Designing a minibinder against a TRAM domain

An arginine on a helical stretch of the target offers a binder two things at once: a positive tip for salt bridges and a long hydrocarbon stem to pack against. Beside it run strands that mix exposed leucines with acidic residues, flanked by acidic loops. The target is a TRAM domain-containing protein from Syntrophobacterales bacterium RBG_19FT_COMBO_59_10, and the binder is a helical protein of 81 residues. Every structure and outcome here is a model's prediction, and none comes from experiment.

Target sequence: MEEQAGISRAINNTLIGTRQEVLVEGNGDLAGYTHVGRCRRQAPEIDGVTHLKGGTPKTGDLVSCRITDADDYDLFAEIC

Starting binder: NSKMERKREMAEEYLEIFLSVSVDERLKSKKRAKRFLKDFKMILKAAKKVEKEGGFSKKGKEDLKKFEKMVKELEERLKAQ

The arginine is target R40. Binder helix 1 lies across it and the target's L23 and L62, while helix 3 runs past the target's E25, D29 and D47. All changes are made in the binder, and each variant is compared with the parent, the best design so far.

1. The first variant combines K7→G, A11→L and I17→L in helix 1. K7 packs on target L23 and L62 and hydrogen-bonds to the backbone of target G60; A11 grazes target L23, and I17 has no steady contact. Binding-wise, the variant is predicted to be severely impaired. It has no reliable pose. Glycine removes all of the lysine's contacts and tends to loosen a helix, but either leucine may contribute too.

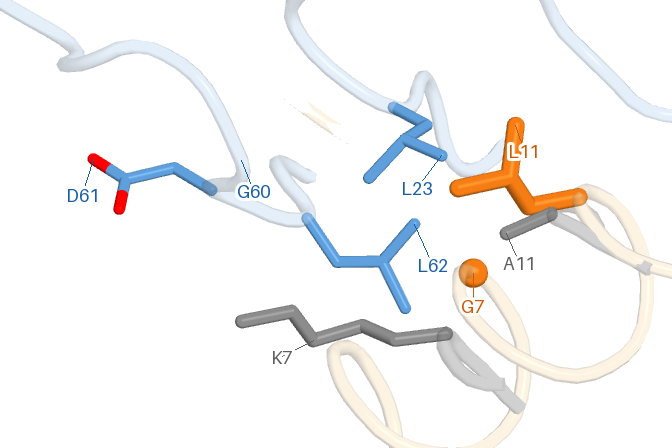
K7→G and A11→L overlaid on the parent's pose near target L23, G60 and L62, with old side chains gray, new ones orange and target residues blue. The close-ups each come from a single predicted structure, whose polar contacts are dashed; the text follows the consensus of the predictions, so the two can differ.

2. E9→Q and R32→N each neutralize a charge. E9 in helix 1 forms a salt bridge with target R40, and R32 in helix 3 forms one with target D47. The pair likely makes a far looser binder than the parent. The model cannot place it with confidence. Amides can hydrogen-bond but cannot pair charges, so one or both bridges probably matter.

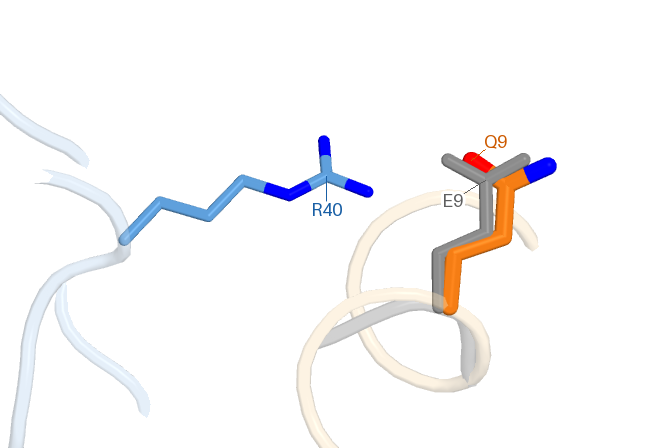
E9→Q overlaid on the parent's pose beside target R40.

3. K7→M comes with M10→F. K7 lies on the target's two leucines, and M10 packs on target C39, R40 and L62. Here the binder is expected to end up binding much worse. No dependable pose emerges. Methionine lacks the amine that bonds to target G60, and a rigid phenyl ring may fit poorly where a flexible chain lay.

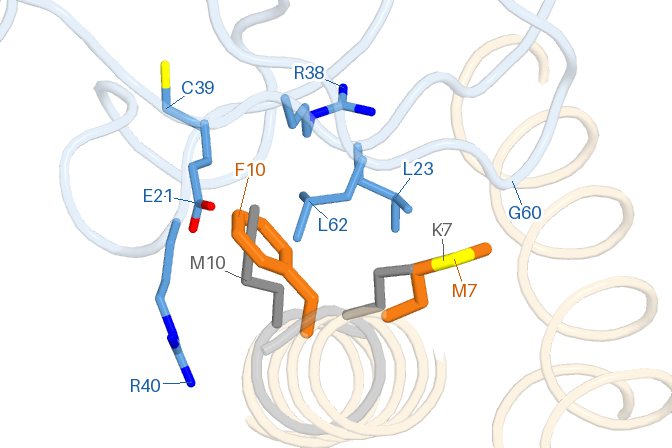
M10→F and K7→M with target L23, C39, R40, G60 and L62.

4. R6→Y and K7→R alter adjacent residues of helix 1. R6 packs on target E21 and forms a salt bridge with it, while K7 reaches the backbone of target G60. Predicted affinity after these changes is sharply reduced. The placement of the binder is uncertain. Arginine preserves the charge at 7, so the loss of charge at 6 is the more natural suspect.

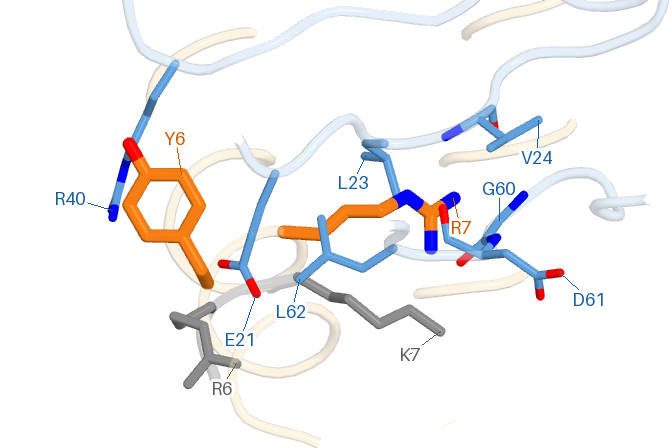
R6→Y and K7→R overlaid on the parent's pose near target E21, L23, G60 and L62.

5. This variant carries N1→Q and K38→W. N1, at the start of the chain, has no steady partner; K38 in helix 3 forms a salt bridge with target D29. In the model, binding is improved. W38 packs on target D29 and V36, binder R35 takes up a bridge to that aspartate, and Q1 stays free. Covering the valine while a neighbor pairs the charge may explain the gain, though the two changes are not separated. Both carry forward in the new parent.

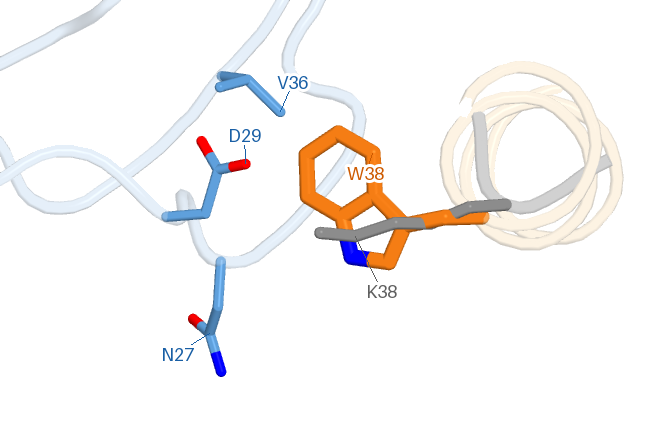
K38→W with target N27, D29 and V36.

6. F18→N and K49→N introduce two small amides. F18 in helix 1 packs on target R38, and K49 in helix 3 hydrogen-bonds to the backbone of target T59. These changes likely make the binder much looser. N18 only brushes target P44, and N49 only brushes target T59. Binder R35 and W38 also let go of target D29, and I43 of target E25. Asparagine seems too short for either original job, and it offers no ring to lay against an arginine.

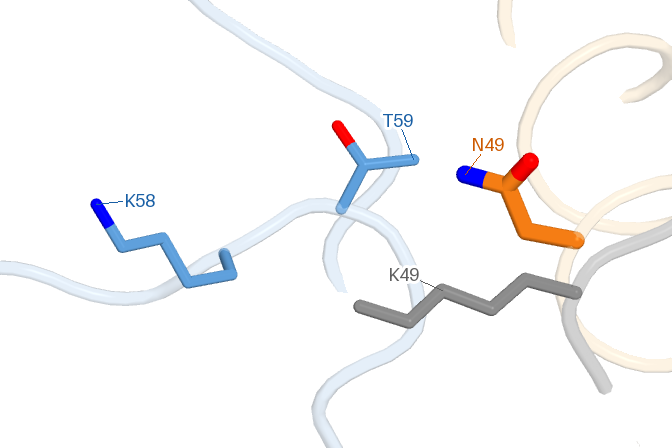
K49→N with target K58 and T59.

7. K7→R is now paired with E13→Y. K7 holds the target's L23, L62 and G60, and E13 forms a salt bridge with target R40. The binder is predicted to end up binding worse. R7 keeps the lysine's contacts and adds target D61. Y13 packs on target R40 without pairing its charge, binder E9 loses its own bridge there, and the contacts of R35 and W38 with target D29 lapse. Since position 7 still does its job, the loss of both bridges to the arginine is the likelier cause.

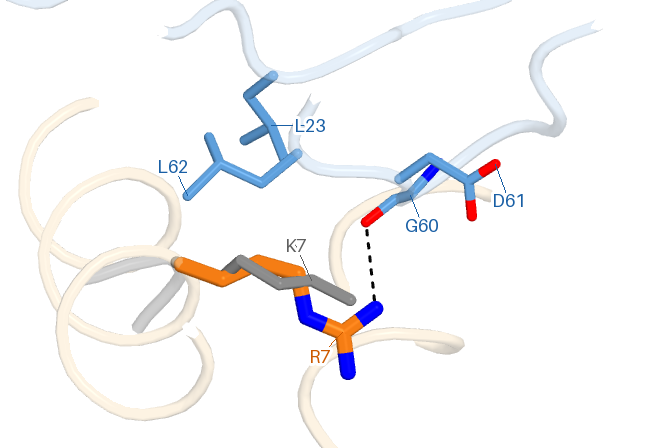
K7→R with target L23, G60, D61 and L62.

8. K7→V accompanies I43→K. K7 spans the target leucines and bonds to target G60; I43 in helix 3 packs on target E25. Computed affinity is reduced. K43 keeps that packing and adds a salt bridge, but V7 retains only target L62. Binder D39 loses a bridge to target R38, while V21 and R26 pick up target I46 and E45, respectively. The new contacts apparently fail to repay the losses, which plausibly begin with valine's short reach.

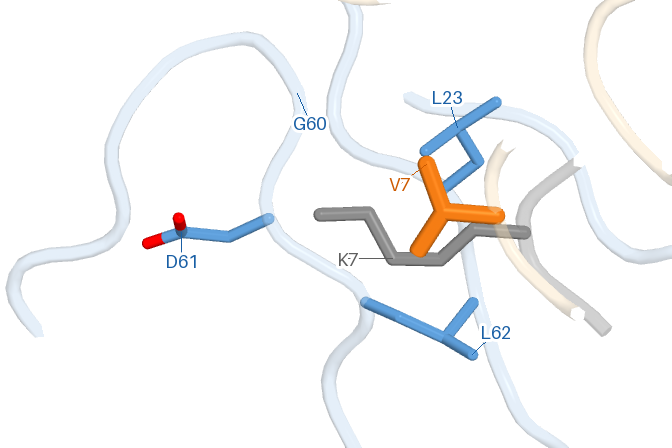
K7→V with target L23, G60, D61 and L62.

9. K7→H, M10→I and A11→I cluster on helix 1. K7 and M10 share target L62, and A11 sits at the edge of target L23. Binding is predicted to be badly impaired. The model settles on no trustworthy pose. Histidine is shorter than lysine, and two β-branched residues add bulk close to the helix backbone, so any of the three could spoil the fit.

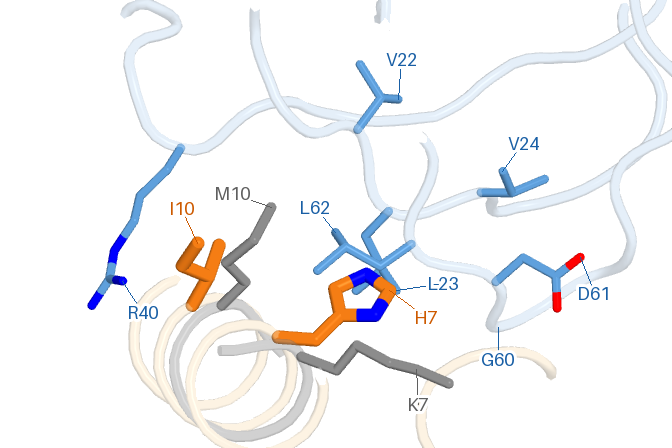
M10→I and K7→H overlaid on the parent's pose near target L23, R40, G60 and L62.

10. M42→A and V50→A trim helix 3. M42 packs on target E25, G26 and V36, while V50 lightly touches target L23 and G60. The result is likely a far looser binder. It cannot be docked with confidence. Glycine leaves the target backbone exposed for a long side chain to cover, and alanine at 42 probably falls short, although the smaller residue at 50 may also cost something.

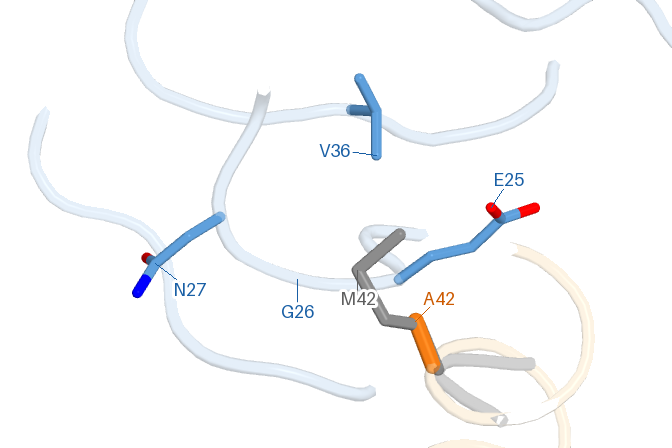
M42→A overlaid on the parent's pose near target E25, G26 and V36.

11. Next come K3→I and A46→E. K3 in helix 1 packs on target L62 and hydrogen-bonds to its backbone; A46 in helix 3 just meets target V24, E25, T59 and G60. By prediction, the binder ends up binding worse. It adopts a different pose, with I3 making no steady contact and E46 packing on target I7. Isoleucine cannot supply a side-chain hydrogen bond, and a glutamate at 46 may be crowded and repelled by target E25.

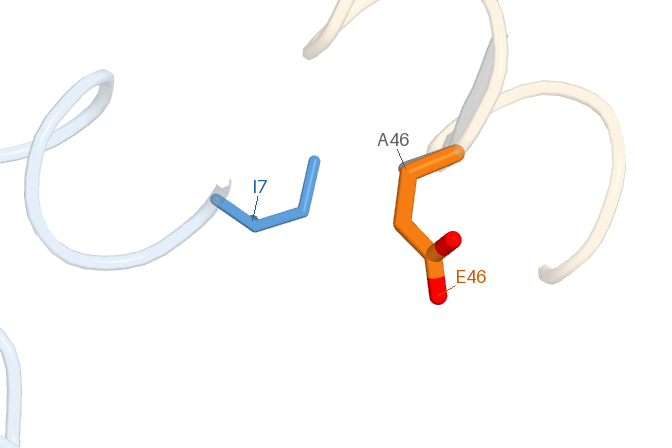
A46→E near target I7, with the parent overlaid on the new pose.

12. R6→K and M42→V each preserve the class of side chain. R6 pairs with target E21, and M42 covers target E25, G26 and V36. Modelled affinity is greatly reduced. The binder shifts to another pose, where K6 has no steady partner and V42 packs on target A10. Charge and hydrophobicity alone seem insufficient: arginine's forked tip, methionine's length or both may be needed.

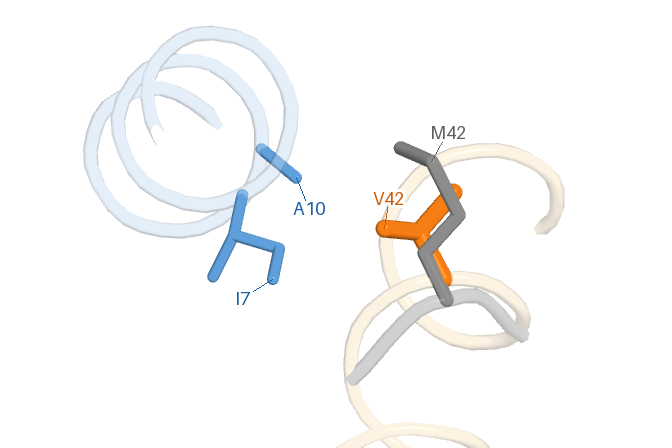
M42→V near target I7 and A10, with the parent overlaid on the new pose.

13. This variant has R26→Y, W38→K and G54→V. W38 packs on target D29 and V36, whereas R26 in helix 2 and G54 in helix 3 have no steady contacts. Binding-wise, it is predicted to be improved. Y26 and F18 both pack on target I46, K38 recovers its bridge to target D29 as R35 releases it, and V54 stays free. Binder K7 and M10 gain packing, while Y14 gives up target L23 and a backbone hydrogen bond. Covering the isoleucine may be what helps; tryptophan at 38 is evidently dispensable here. All three changes enter the parent.

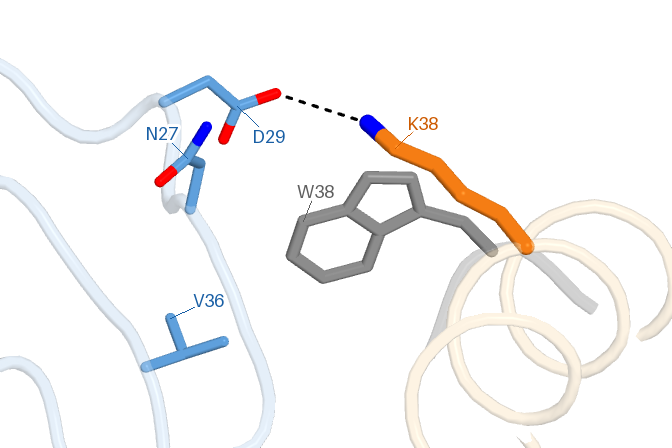
W38→K with target N27, D29 and V36.

14. S29→D falls in a binder loop and D63→E in helix 4. Neither old residue has a steady contact with the target. The pair likely leaves the binder neither tighter nor looser. The new residues make no lasting contacts either, which fits the flat result, and the parent is kept.

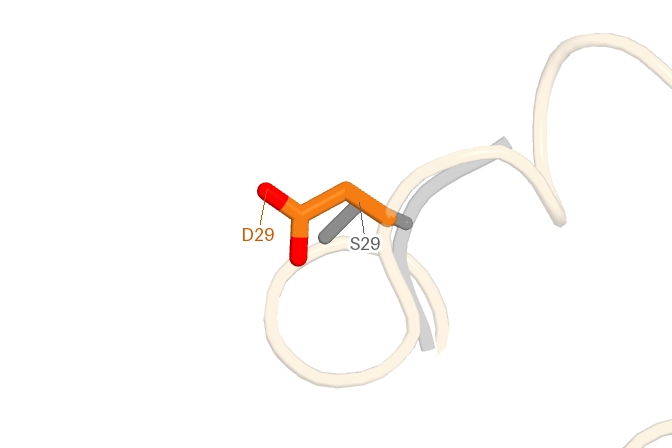
S29→D, with no target residue near enough to be drawn.

15. D63→E returns, this time with A33→G in helix 3. Neither D63 nor A33 steadily touches the target. The binder is expected to end up binding better. The new residues also stay clear, yet Y14 now packs on target A43 and hydrogen-bonds to its backbone, and I17 packs there too. Y26 leaves target I46. Because D63→E brought no gain in variant 14, the glycine may be letting the helices settle differently, but direct contacts do not explain the result. Both changes carry forward.

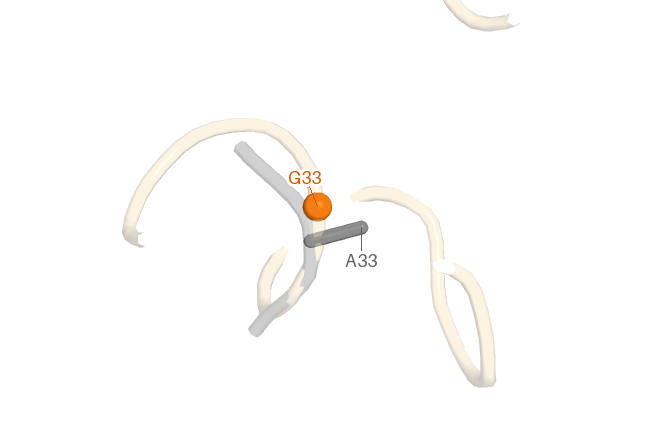
A33→G, with no target residue near enough to be drawn.

16. F36→I and V50→W change two hydrophobic residues of helix 3. F36 packs on target I46, and V50 on target G60. Predicted affinity is sharply reduced. No convincing pose remains. Tryptophan may be too large to sit against the glycine, and isoleucine may not reach as far as the phenyl ring.

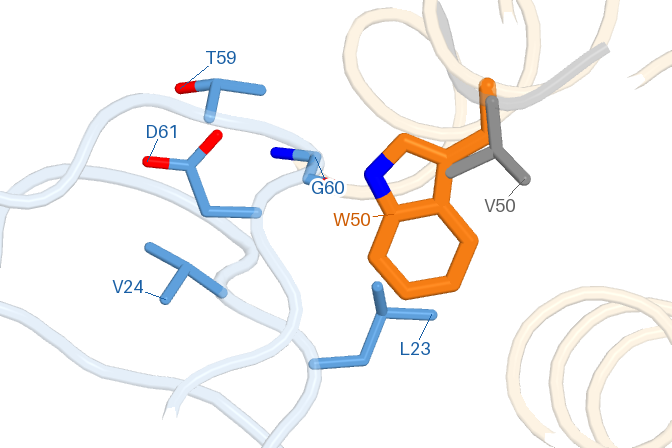
V50→W overlaid on the parent's pose near target L23, T59 and G60.

17. K38→R is combined with V50→Y. K38 forms a salt bridge with target D29, and V50 rests on target G60. In the model, binding is severely impaired. The binder's position is again unresolved. Arginine could still pair with the aspartate, and position 38 has accepted tryptophan, so suspicion falls on a second large ring at 50.

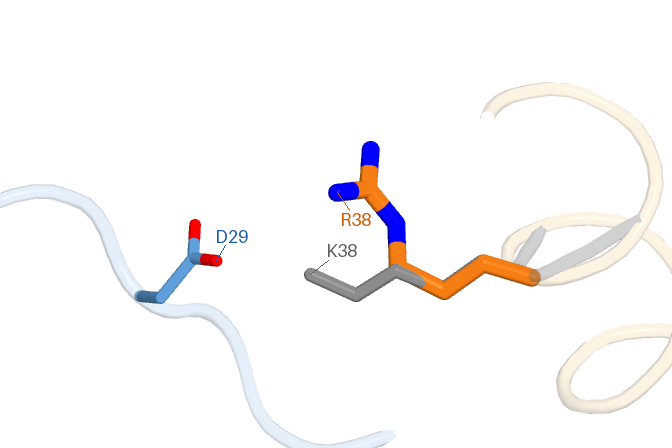
K38→R overlaid on the parent's pose beside target D29.

18. K45→E and K49→S replace two lysines of helix 3. K45 skims target T59, and K49 packs on it. The variant likely binds about as tightly as the parent. E45 and S49 both brush that threonine, and S49 also brushes target G60. This edge appears tolerant, which points to F18→N as the costlier change in variant 6. The parent is kept.

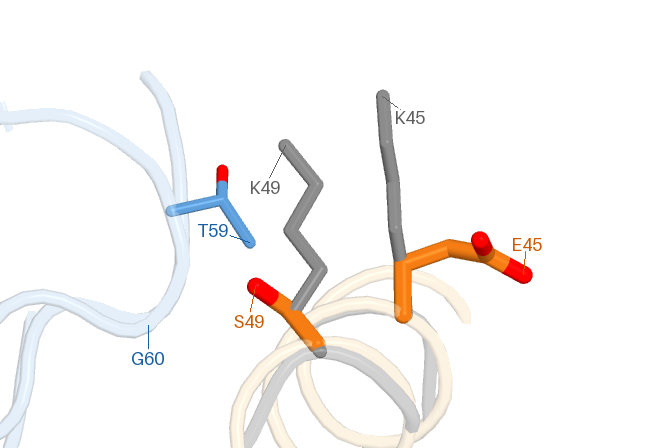
K49→S and K45→E with target T59 and G60.

The best design overall is variant 15, which has a confidently modelled interface and is predicted to bind far better than the start. It carries N1→Q, R26→Y, A33→G, G54→V and D63→E, with position 38 back to lysine. None of the five steadily touches the target, so any benefit is presumably indirect.

Final binder: QSKMERKREMAEEYLEIFLSVSVDEYLKSKKRGKRFLKDFKMILKAAKKVEKEVGFSKKGKEELKKFEKMVKELEERLKAQ

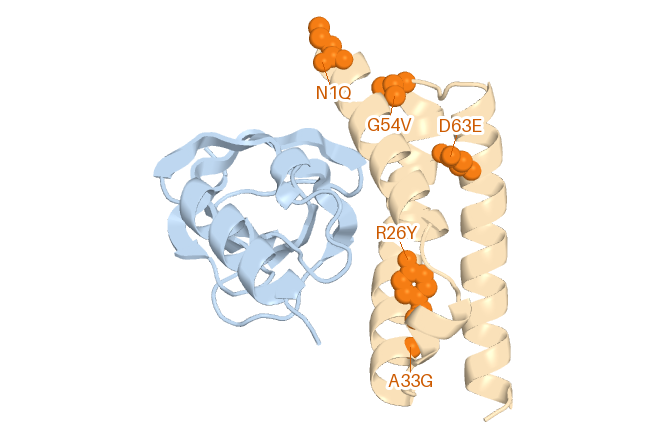
The final complex, with the target pale blue, the binder pale orange and side chains that differ from the start as orange spheres.

What does this target want? The changes come in groups, so single positions are judged by inference. On helix 1, the predictions favor acids at 9 and 13 for target R40, arginine at 6 for target E21, and long hydrogen-bond donors at 3 and 7 that lie on target L62 and reach the nearby backbone. They favor flexible methionine at 10 and aromatic residues at 14 and 18 against target R38, with I17, F18, V21 and F36 covering the target loop from A43 to I46.

On helix 3, they favor arginines at 32 and 35 for target D47, lysine or tryptophan at 38 for target D29, methionine over target G26, a small residue at 46 and valine at 50. Positions 45 and 49 appear more forgiving. The predictions argue against neutralizing the salt bridges, shortening the side chains at 7, 18 or 42, placing an acid at 46, and putting a large ring at 10 or 50.